Q: Which surface does the binder cover? The target is an OmpR/PhoB-type domain-containing protein from Actinomycetota, possibly just one domain of it: MIVGEHKKMSSTTSGLSPQEHAVYSVLETHKGRVVSRYNLVREAQLTELSDRRCDALISAIRGHLGSDRIVTVRRRGWMLTD

The starting binder is a nanobody: QVQLQESGGGLVQAGGSLRLSCAASGSIFSISEMGWYRQAPGKLRELVAAIDTGGSTDYADSVKGRFTISRDNAKNTVYLQMNSLKAEDTAVYYCNALQPEPVGLRAYWGQGTQVTVSS

Co-folded model of the target and the binder:
Amino acid sequence: MIVGEHKKMSSTTSGLSPQEHAVYSVLETHKGRVVSRYNLVREAQLTELSDRRCDALISAIRGHLGSDRIVTVRRRGWMLTD
Amino acid sequence: QVQLQESGGGLVQAGGSLRLSCAASGSIFSISEMGWYRQAPGKLRELVAAIDTGGSTDYADSVKGRFTISRDNAKNTVYLQMNSLKAEDTAVYYCNALQPEPVGLRAYWGQGTQVTVSS
Repeated sequence: MIVGEHKKMSSTTSGLSPQEHAVYSVLETHKGRVVSRYNLVREAQLTELSDRRCDALISAIRGHLGSDRIVTVRRRGWMLTD
Repeated sequence: QVQLQESGGGLVQAGGSLRLSCAASGSIFSISEMGWYRQAPGKLRELVAAIDTGGSTDYADSVKGRFTISRDNAKNTVYLQMNSLKAEDTAVYYCNALQPEPVGLRAYWGQGTQVTVSS
């Protein structure tokens, strides 16, 4: 992030942190498909992220989008829906 | 593409039973798992039961011993037998099917069927 003082909210997902936006973008690219935890963090380039921190990012995105937009598919991963 | 059609929901007294059905049609030969999720007002959608092509099952702790998932491969239909129903089982129940793809699993969902358990 080159301009910290100019972190502009430039989309309908404004208010998401850079890591939250990276996770959201992966889910959005695969909308309607279940994305595993492994593939989610790998494609978001957050491979150092703990499971708990990944869950926190999902929870934060739900707070911005509404709880109905992300479905947890047990033992498989998450899916962005519309 | 896969289409899912639920049936069997309704109003039932606590302690009663219902059987939900979900018929799958379309490109169904590659489905690896089917199951039931439920969502009560103000809550996240949660797994109830799932069954894979090998017959292996998975249940939410809250329904173990009361609910049974089964599959009729000839009819491409999964069933959820719900016994000893409780008020907290009141929810919309969604059929789900998972189809493997190179990037992950495609998920298909039915439109949902309401189950209401009265005291």

A: Numbering sequentially along each chain, the surface takes in the target's strand residues V71, T72, V73, R76 and M79, loop residues G32, R33, V34, S67, D68, R74, R75 and T81, and helical R62. It mixes hydrophobic side chains with many arginines. All structures and binding outcomes here are computational estimates, with nothing measured. Each round is compared with the incumbent, the best design so far.

Q: What comes of L105I/A107P, both in the binder's CDR3?

A: The pair ranks worse than the start and is dropped. Neither design has a reliable pose, so contacts cannot explain the difference.

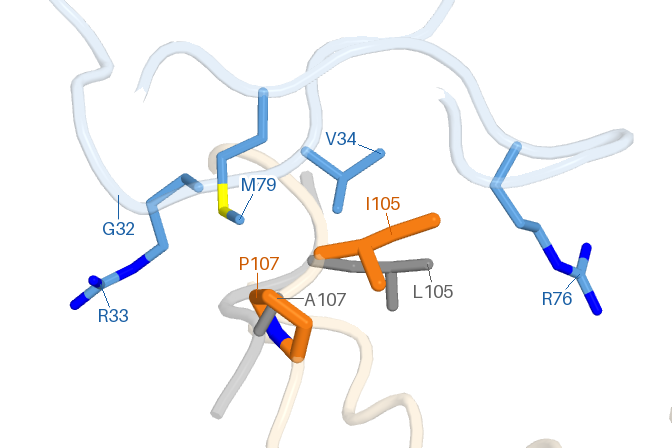
L105I/A107P near target G32, R33, V34, R76 and M79, with old side chains gray, new ones orange and target residues blue. These views use one predicted model apiece and draw its polar contacts as dashes; only those that persist from model to model count as bonds in the text.

Q: What about E101N, also in CDR3?

A: It ranks better and becomes the incumbent. The model now settles on a pose, but N101 makes no consistent contact with the target, so why this shorter, neutral side chain helps is unclear.

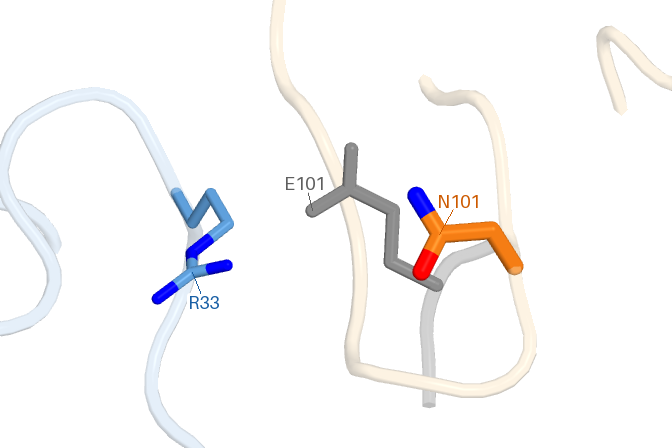
E101N beside target R33.

Q: How does D58N in CDR2 fare?

A: It scores far below the incumbent. D58 forms salt bridges with target R74 and R75, whereas the variant has no dependable pose. Asparagine is nearly the same size but neutral, which suggests that the charge is what matters.

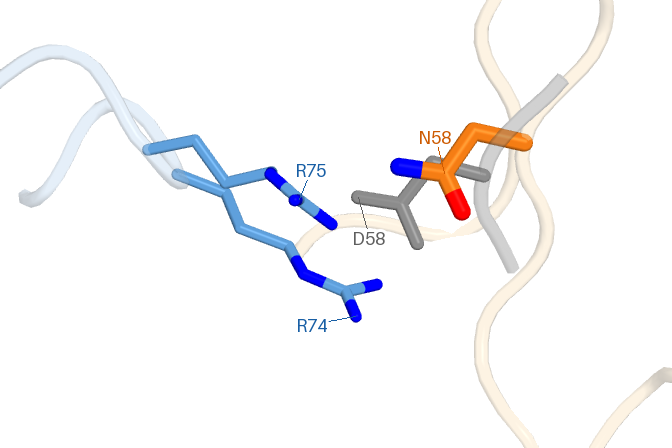
D58N with target R74 and R75.

Q: And L105F, back in CDR3?

A: This swap is predicted to impair binding greatly. L105 makes a backbone-to-backbone hydrogen bond with target V34 and rests against V34 and R76. With phenylalanine the pose becomes uncertain, perhaps because the rigid ring fits poorly in the space leucine fills.

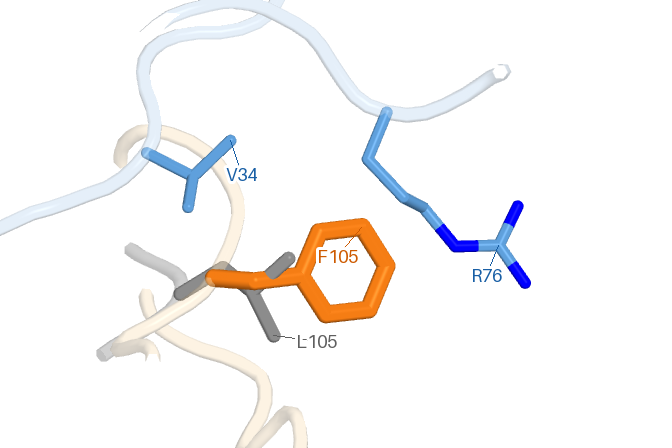
L105F with target V34 and R76.

Q: What does L105I do alone?

A: It ranks about level, and the incumbent stays. Isoleucine keeps the hydrogen bond and the packing with target V34 but loses contact with R76, while binder R106 comes close to the similarly charged target R33. A hydrophobic chain of leucine's size seems acceptable here.

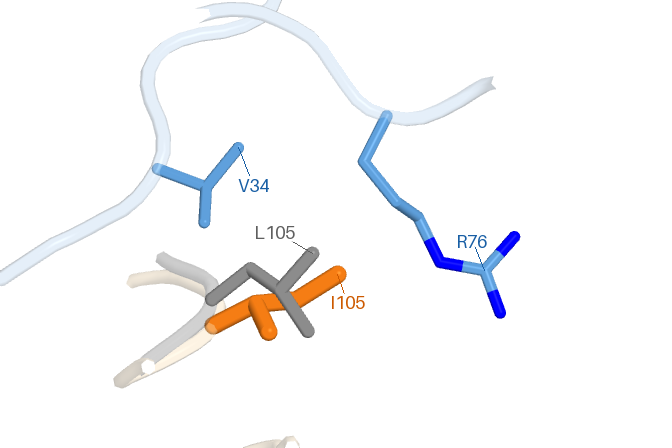
L105I with target V34 and R76.

Q: Suppose D58N/L105F go in together?

A: The combination ranks far worse, and no clear pose emerges. It disturbs both the salt bridges to target R74 and R75 and the packing against V34 and R76. Each swap is costly alone, and neither rescues the other.

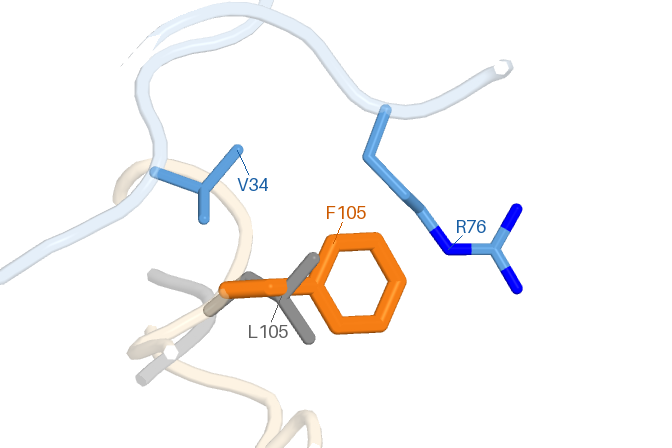
The L105F swap of this pair, with target V34 and R76.

Q: Where does L98I, in CDR3, land?

A: It scores far below the incumbent. L98 lies against target V73 and R76, and with isoleucine the model finds no convincing placement. The side chain is still hydrophobic but branches closer to the backbone, so this spot probably demands a particular shape.

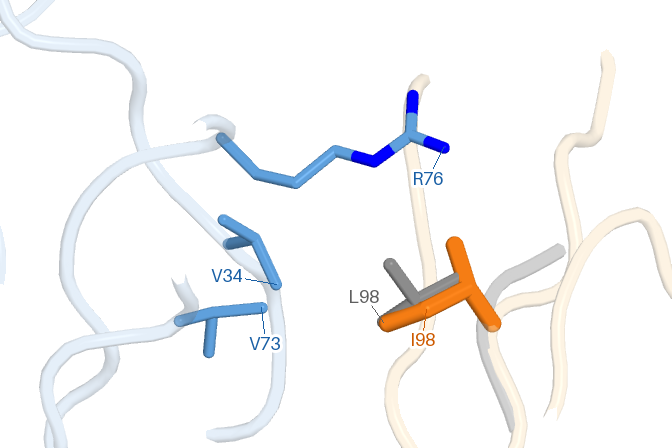
L98I with target V34, V73 and R76.

Q: What happens with L105N?

A: It is predicted to impair binding severely, and the pose is no longer reliable. Asparagine could in principle keep the backbone hydrogen bond to target V34, but its polar amide is likely a poor substitute for leucine against V34 and the hydrocarbon stem of R76.

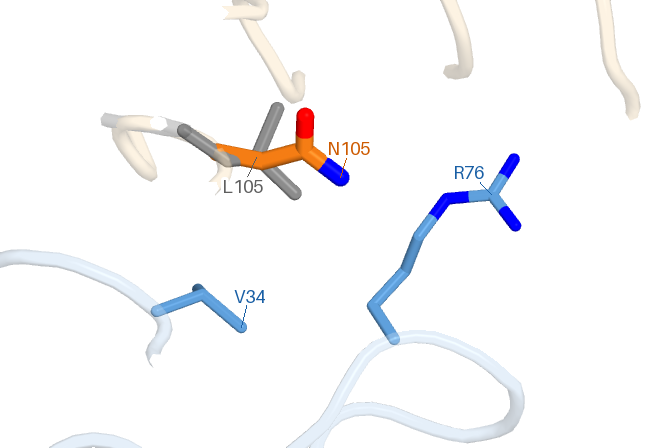
L105N with target V34 and R76.

Q: How about D58G/L105D?

A: They rank far worse, leaving the placement uncertain. Glycine removes the side chain that pairs with target R74 and R75, and aspartate puts a charge where leucine meets V34. Either could be responsible, and this round cannot separate them.

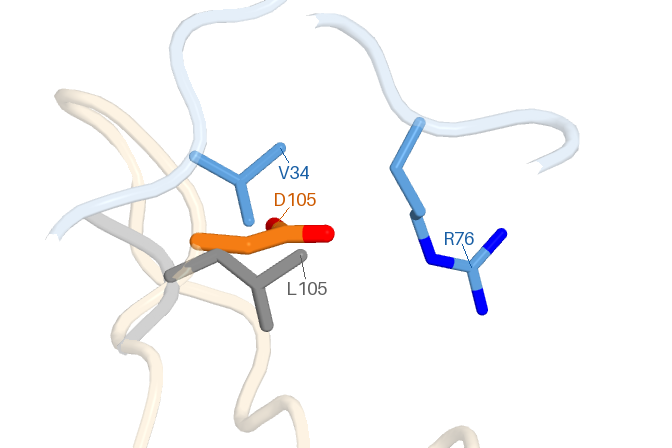
The L105D swap of this pair, with target V34 and R76.

Q: What is the result of E33A in the binder's CDR1?

A: The variant scores far below the incumbent. Binder E33 makes a salt bridge with target R76, and alanine has neither the reach nor the charge for it. No dependable pose remains, suggesting that this bridge helps position the nanobody.

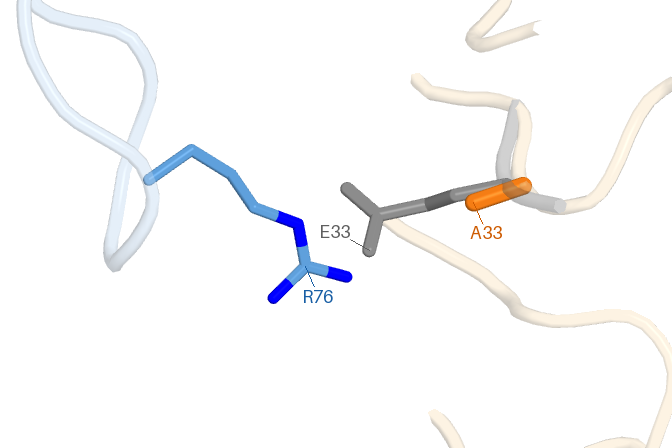
E33A near target R76, with the variant overlaid on the earlier design's pose.

Q: And the CDR3 neighbors L105M/R106T?

A: Together they rank far worse, with no settled pose. Methionine is hydrophobic but more flexible than the leucine packed against target V34 and R76. Threonine replaces an arginine that only grazes target G32 and R33. The loss cannot be assigned to just one swap.

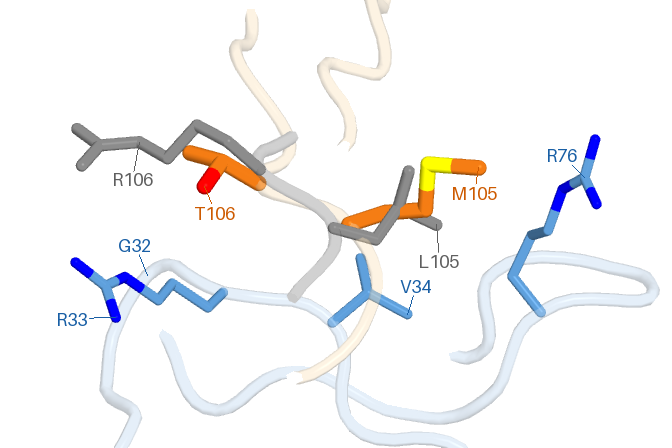
L105M/R106T with target G32, R33, V34 and R76.

Q: What about L105N/R106E at the same positions?

A: This pair is predicted to impair binding greatly, and the pose is again uncertain. Glutamate might be expected to suit target R33, but L105N alone already upsets the packing at V34 and R76, so the round says little about R106E itself.

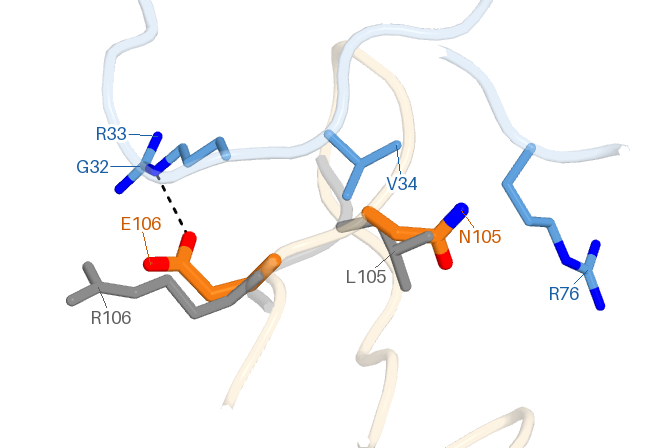
L105N/R106E with target G32, R33, V34 and R76.

Q: How does L98E compare?

A: It ranks far worse and gives no trustworthy pose. Although target R76 is positive, L98 packs against it and V73, and burying a carboxylate there probably costs more than any attraction repays.

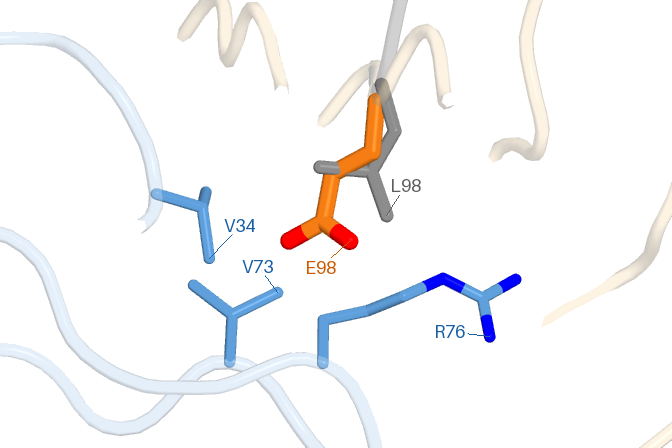
L98E near target V34, V73 and R76, overlaid on the earlier design's pose.

Q: What does S30G in CDR1 do?

A: It scores above the incumbent and takes its place, with E101N carried along. Neither serine nor glycine touches the target consistently, so contacts do not explain the gain. Glycine may let the loop adopt a more favorable shape.

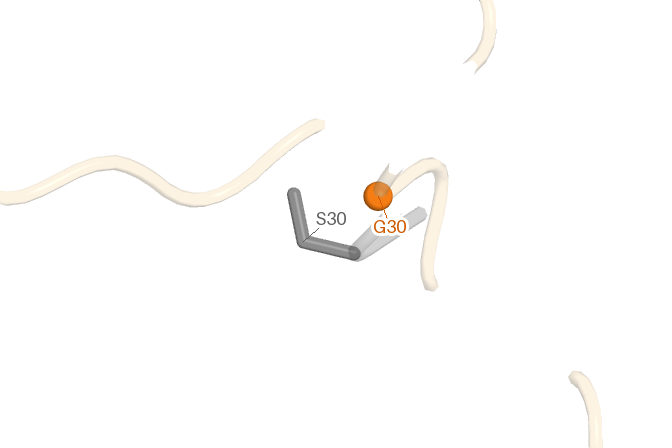
S30G, with no target residue near enough to be drawn.

Q: How do L98D/L105I fare in CDR3?

A: They score far below the new incumbent, without a reliable pose. L105I alone is about neutral in the previous incumbent, so suspicion falls on L98D. It puts a short, charged side chain where leucine covers target V73 and R76.

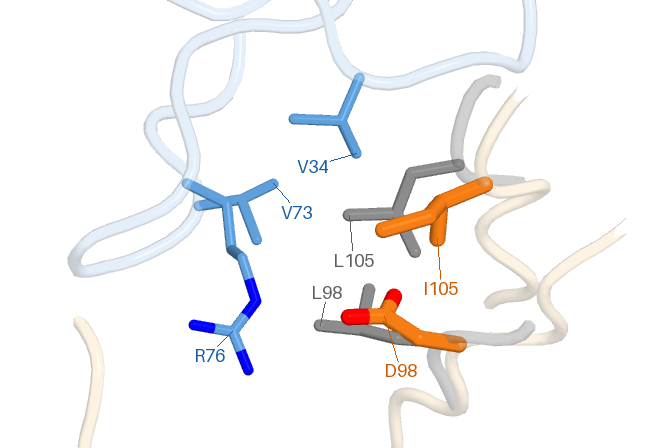
L98D/L105I near target V34, V73 and R76, overlaid on the earlier design's pose.

Q: And G104Y, in the same loop?

A: It ranks worse. G104 has no lasting target contact, and tyrosine adds packing against target R33, but binder A107 loses its backbone hydrogen bond to target G32. The bulky residue may shift the loop, giving up more than it gains.

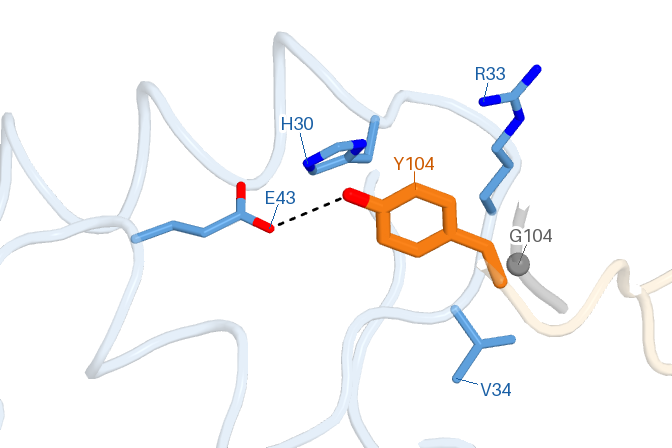
G104Y with target H30, R33, V34 and E43.

Q: What comes of E33Q in the binder?

A: It is predicted to impair binding sharply, and the placement becomes uncertain. Glutamine keeps glutamate's length and can form hydrogen bonds, but cannot make the salt bridge with target R76. Taken with E33A, this points to a need for negative charge.

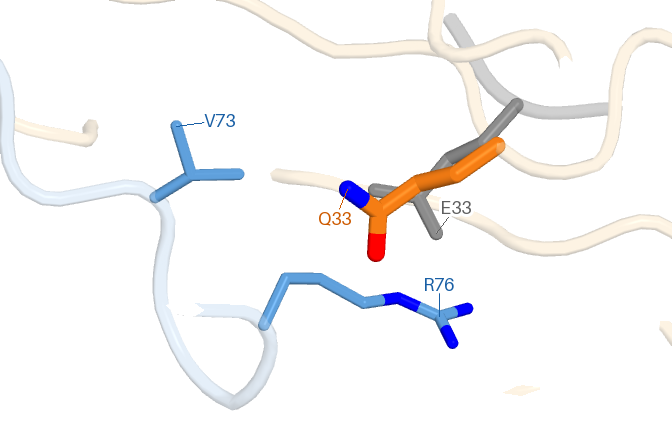
Binder swap E33Q with target V73 and R76.

Q: Where does R106V, in CDR3, rank?

A: It ranks far worse, with no clear pose. In this incumbent R106 packs against target R33 despite their shared positive charge. Valine removes that repulsion, but its short, branched side chain may lose the packing or alter the loop's shape.

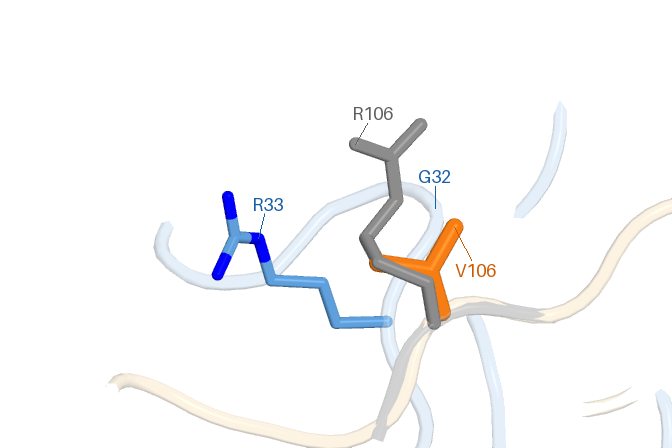
R106V with target G32 and R33.

Q: What about N101D/A107G, both in CDR3?

A: The pair is predicted to improve binding and becomes the incumbent. Where N101 has no consistent contact, D101 forms a salt bridge with target R33. G107 keeps the backbone hydrogen bond to target G32 but gives up alanine's packing against M79. The new bridge is a plausible cause, though neither swap is tested alone. Since the start has glutamate at 101, negative charge by itself is probably not the whole explanation.

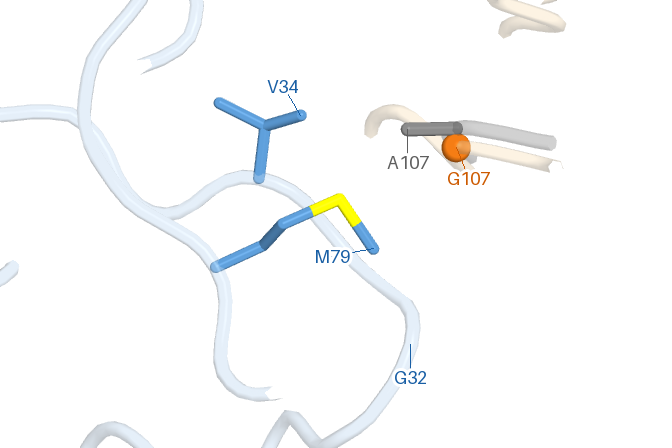
The A107G swap of this pair, with target G32, V34 and M79.

Q: Which design is best overall?

A: That one, which carries S30G/E101D/A107G relative to the start and ranks far better than it. Its predicted interface is moderately confident, and its sequence is: QVQLQESGGGLVQAGGSLRLSCAASGSIFGISEMGWYRQAPGKLRELVAAIDTGGSTDYADSVKGRFTISRDNAKNTVYLQMNSLKAEDTAVYYCNALQPDPVGLRGYWGQGTQVTVSS

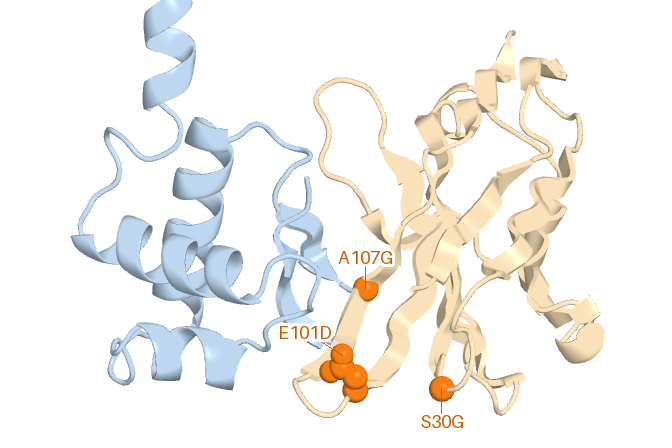
The final complex, with the target pale blue, the binder pale orange and side chains that differ from the start as orange spheres.

Q: So what does this target want from a binder?

A: The predictions favor acidic side chains facing its arginines: binder D58 at target R74 and R75, binder E33 at R76 and, less certainly, D101 at target R33. They also favor leucine at 98 against V73 and R76, and leucine or isoleucine at 105 against V34. The CDR3 backbone hydrogen bonds from 105 and 107 to target V34 and G32, while V103 and R106 rest against R33. Glycine is preferred over serine at binder position 30, away from the interface.

The binder's framework completes the modelled interface, though no round tests it. Y37 packs against target V73 and hydrogen bonds to the R74 backbone, L44 meets R62 and S67, R45 meets V71, L47 meets R74, and W109 covers V71 and M79.

The predictions argue against neutralizing binder E33 or D58, reshaping or charging L98, putting a polar or aromatic residue at 105, placing tyrosine at 104, or shortening R106 to valine. Even on this arginine-rich surface, they favor acids where a salt bridge can form and well-fitting hydrophobic side chains where the binder packs.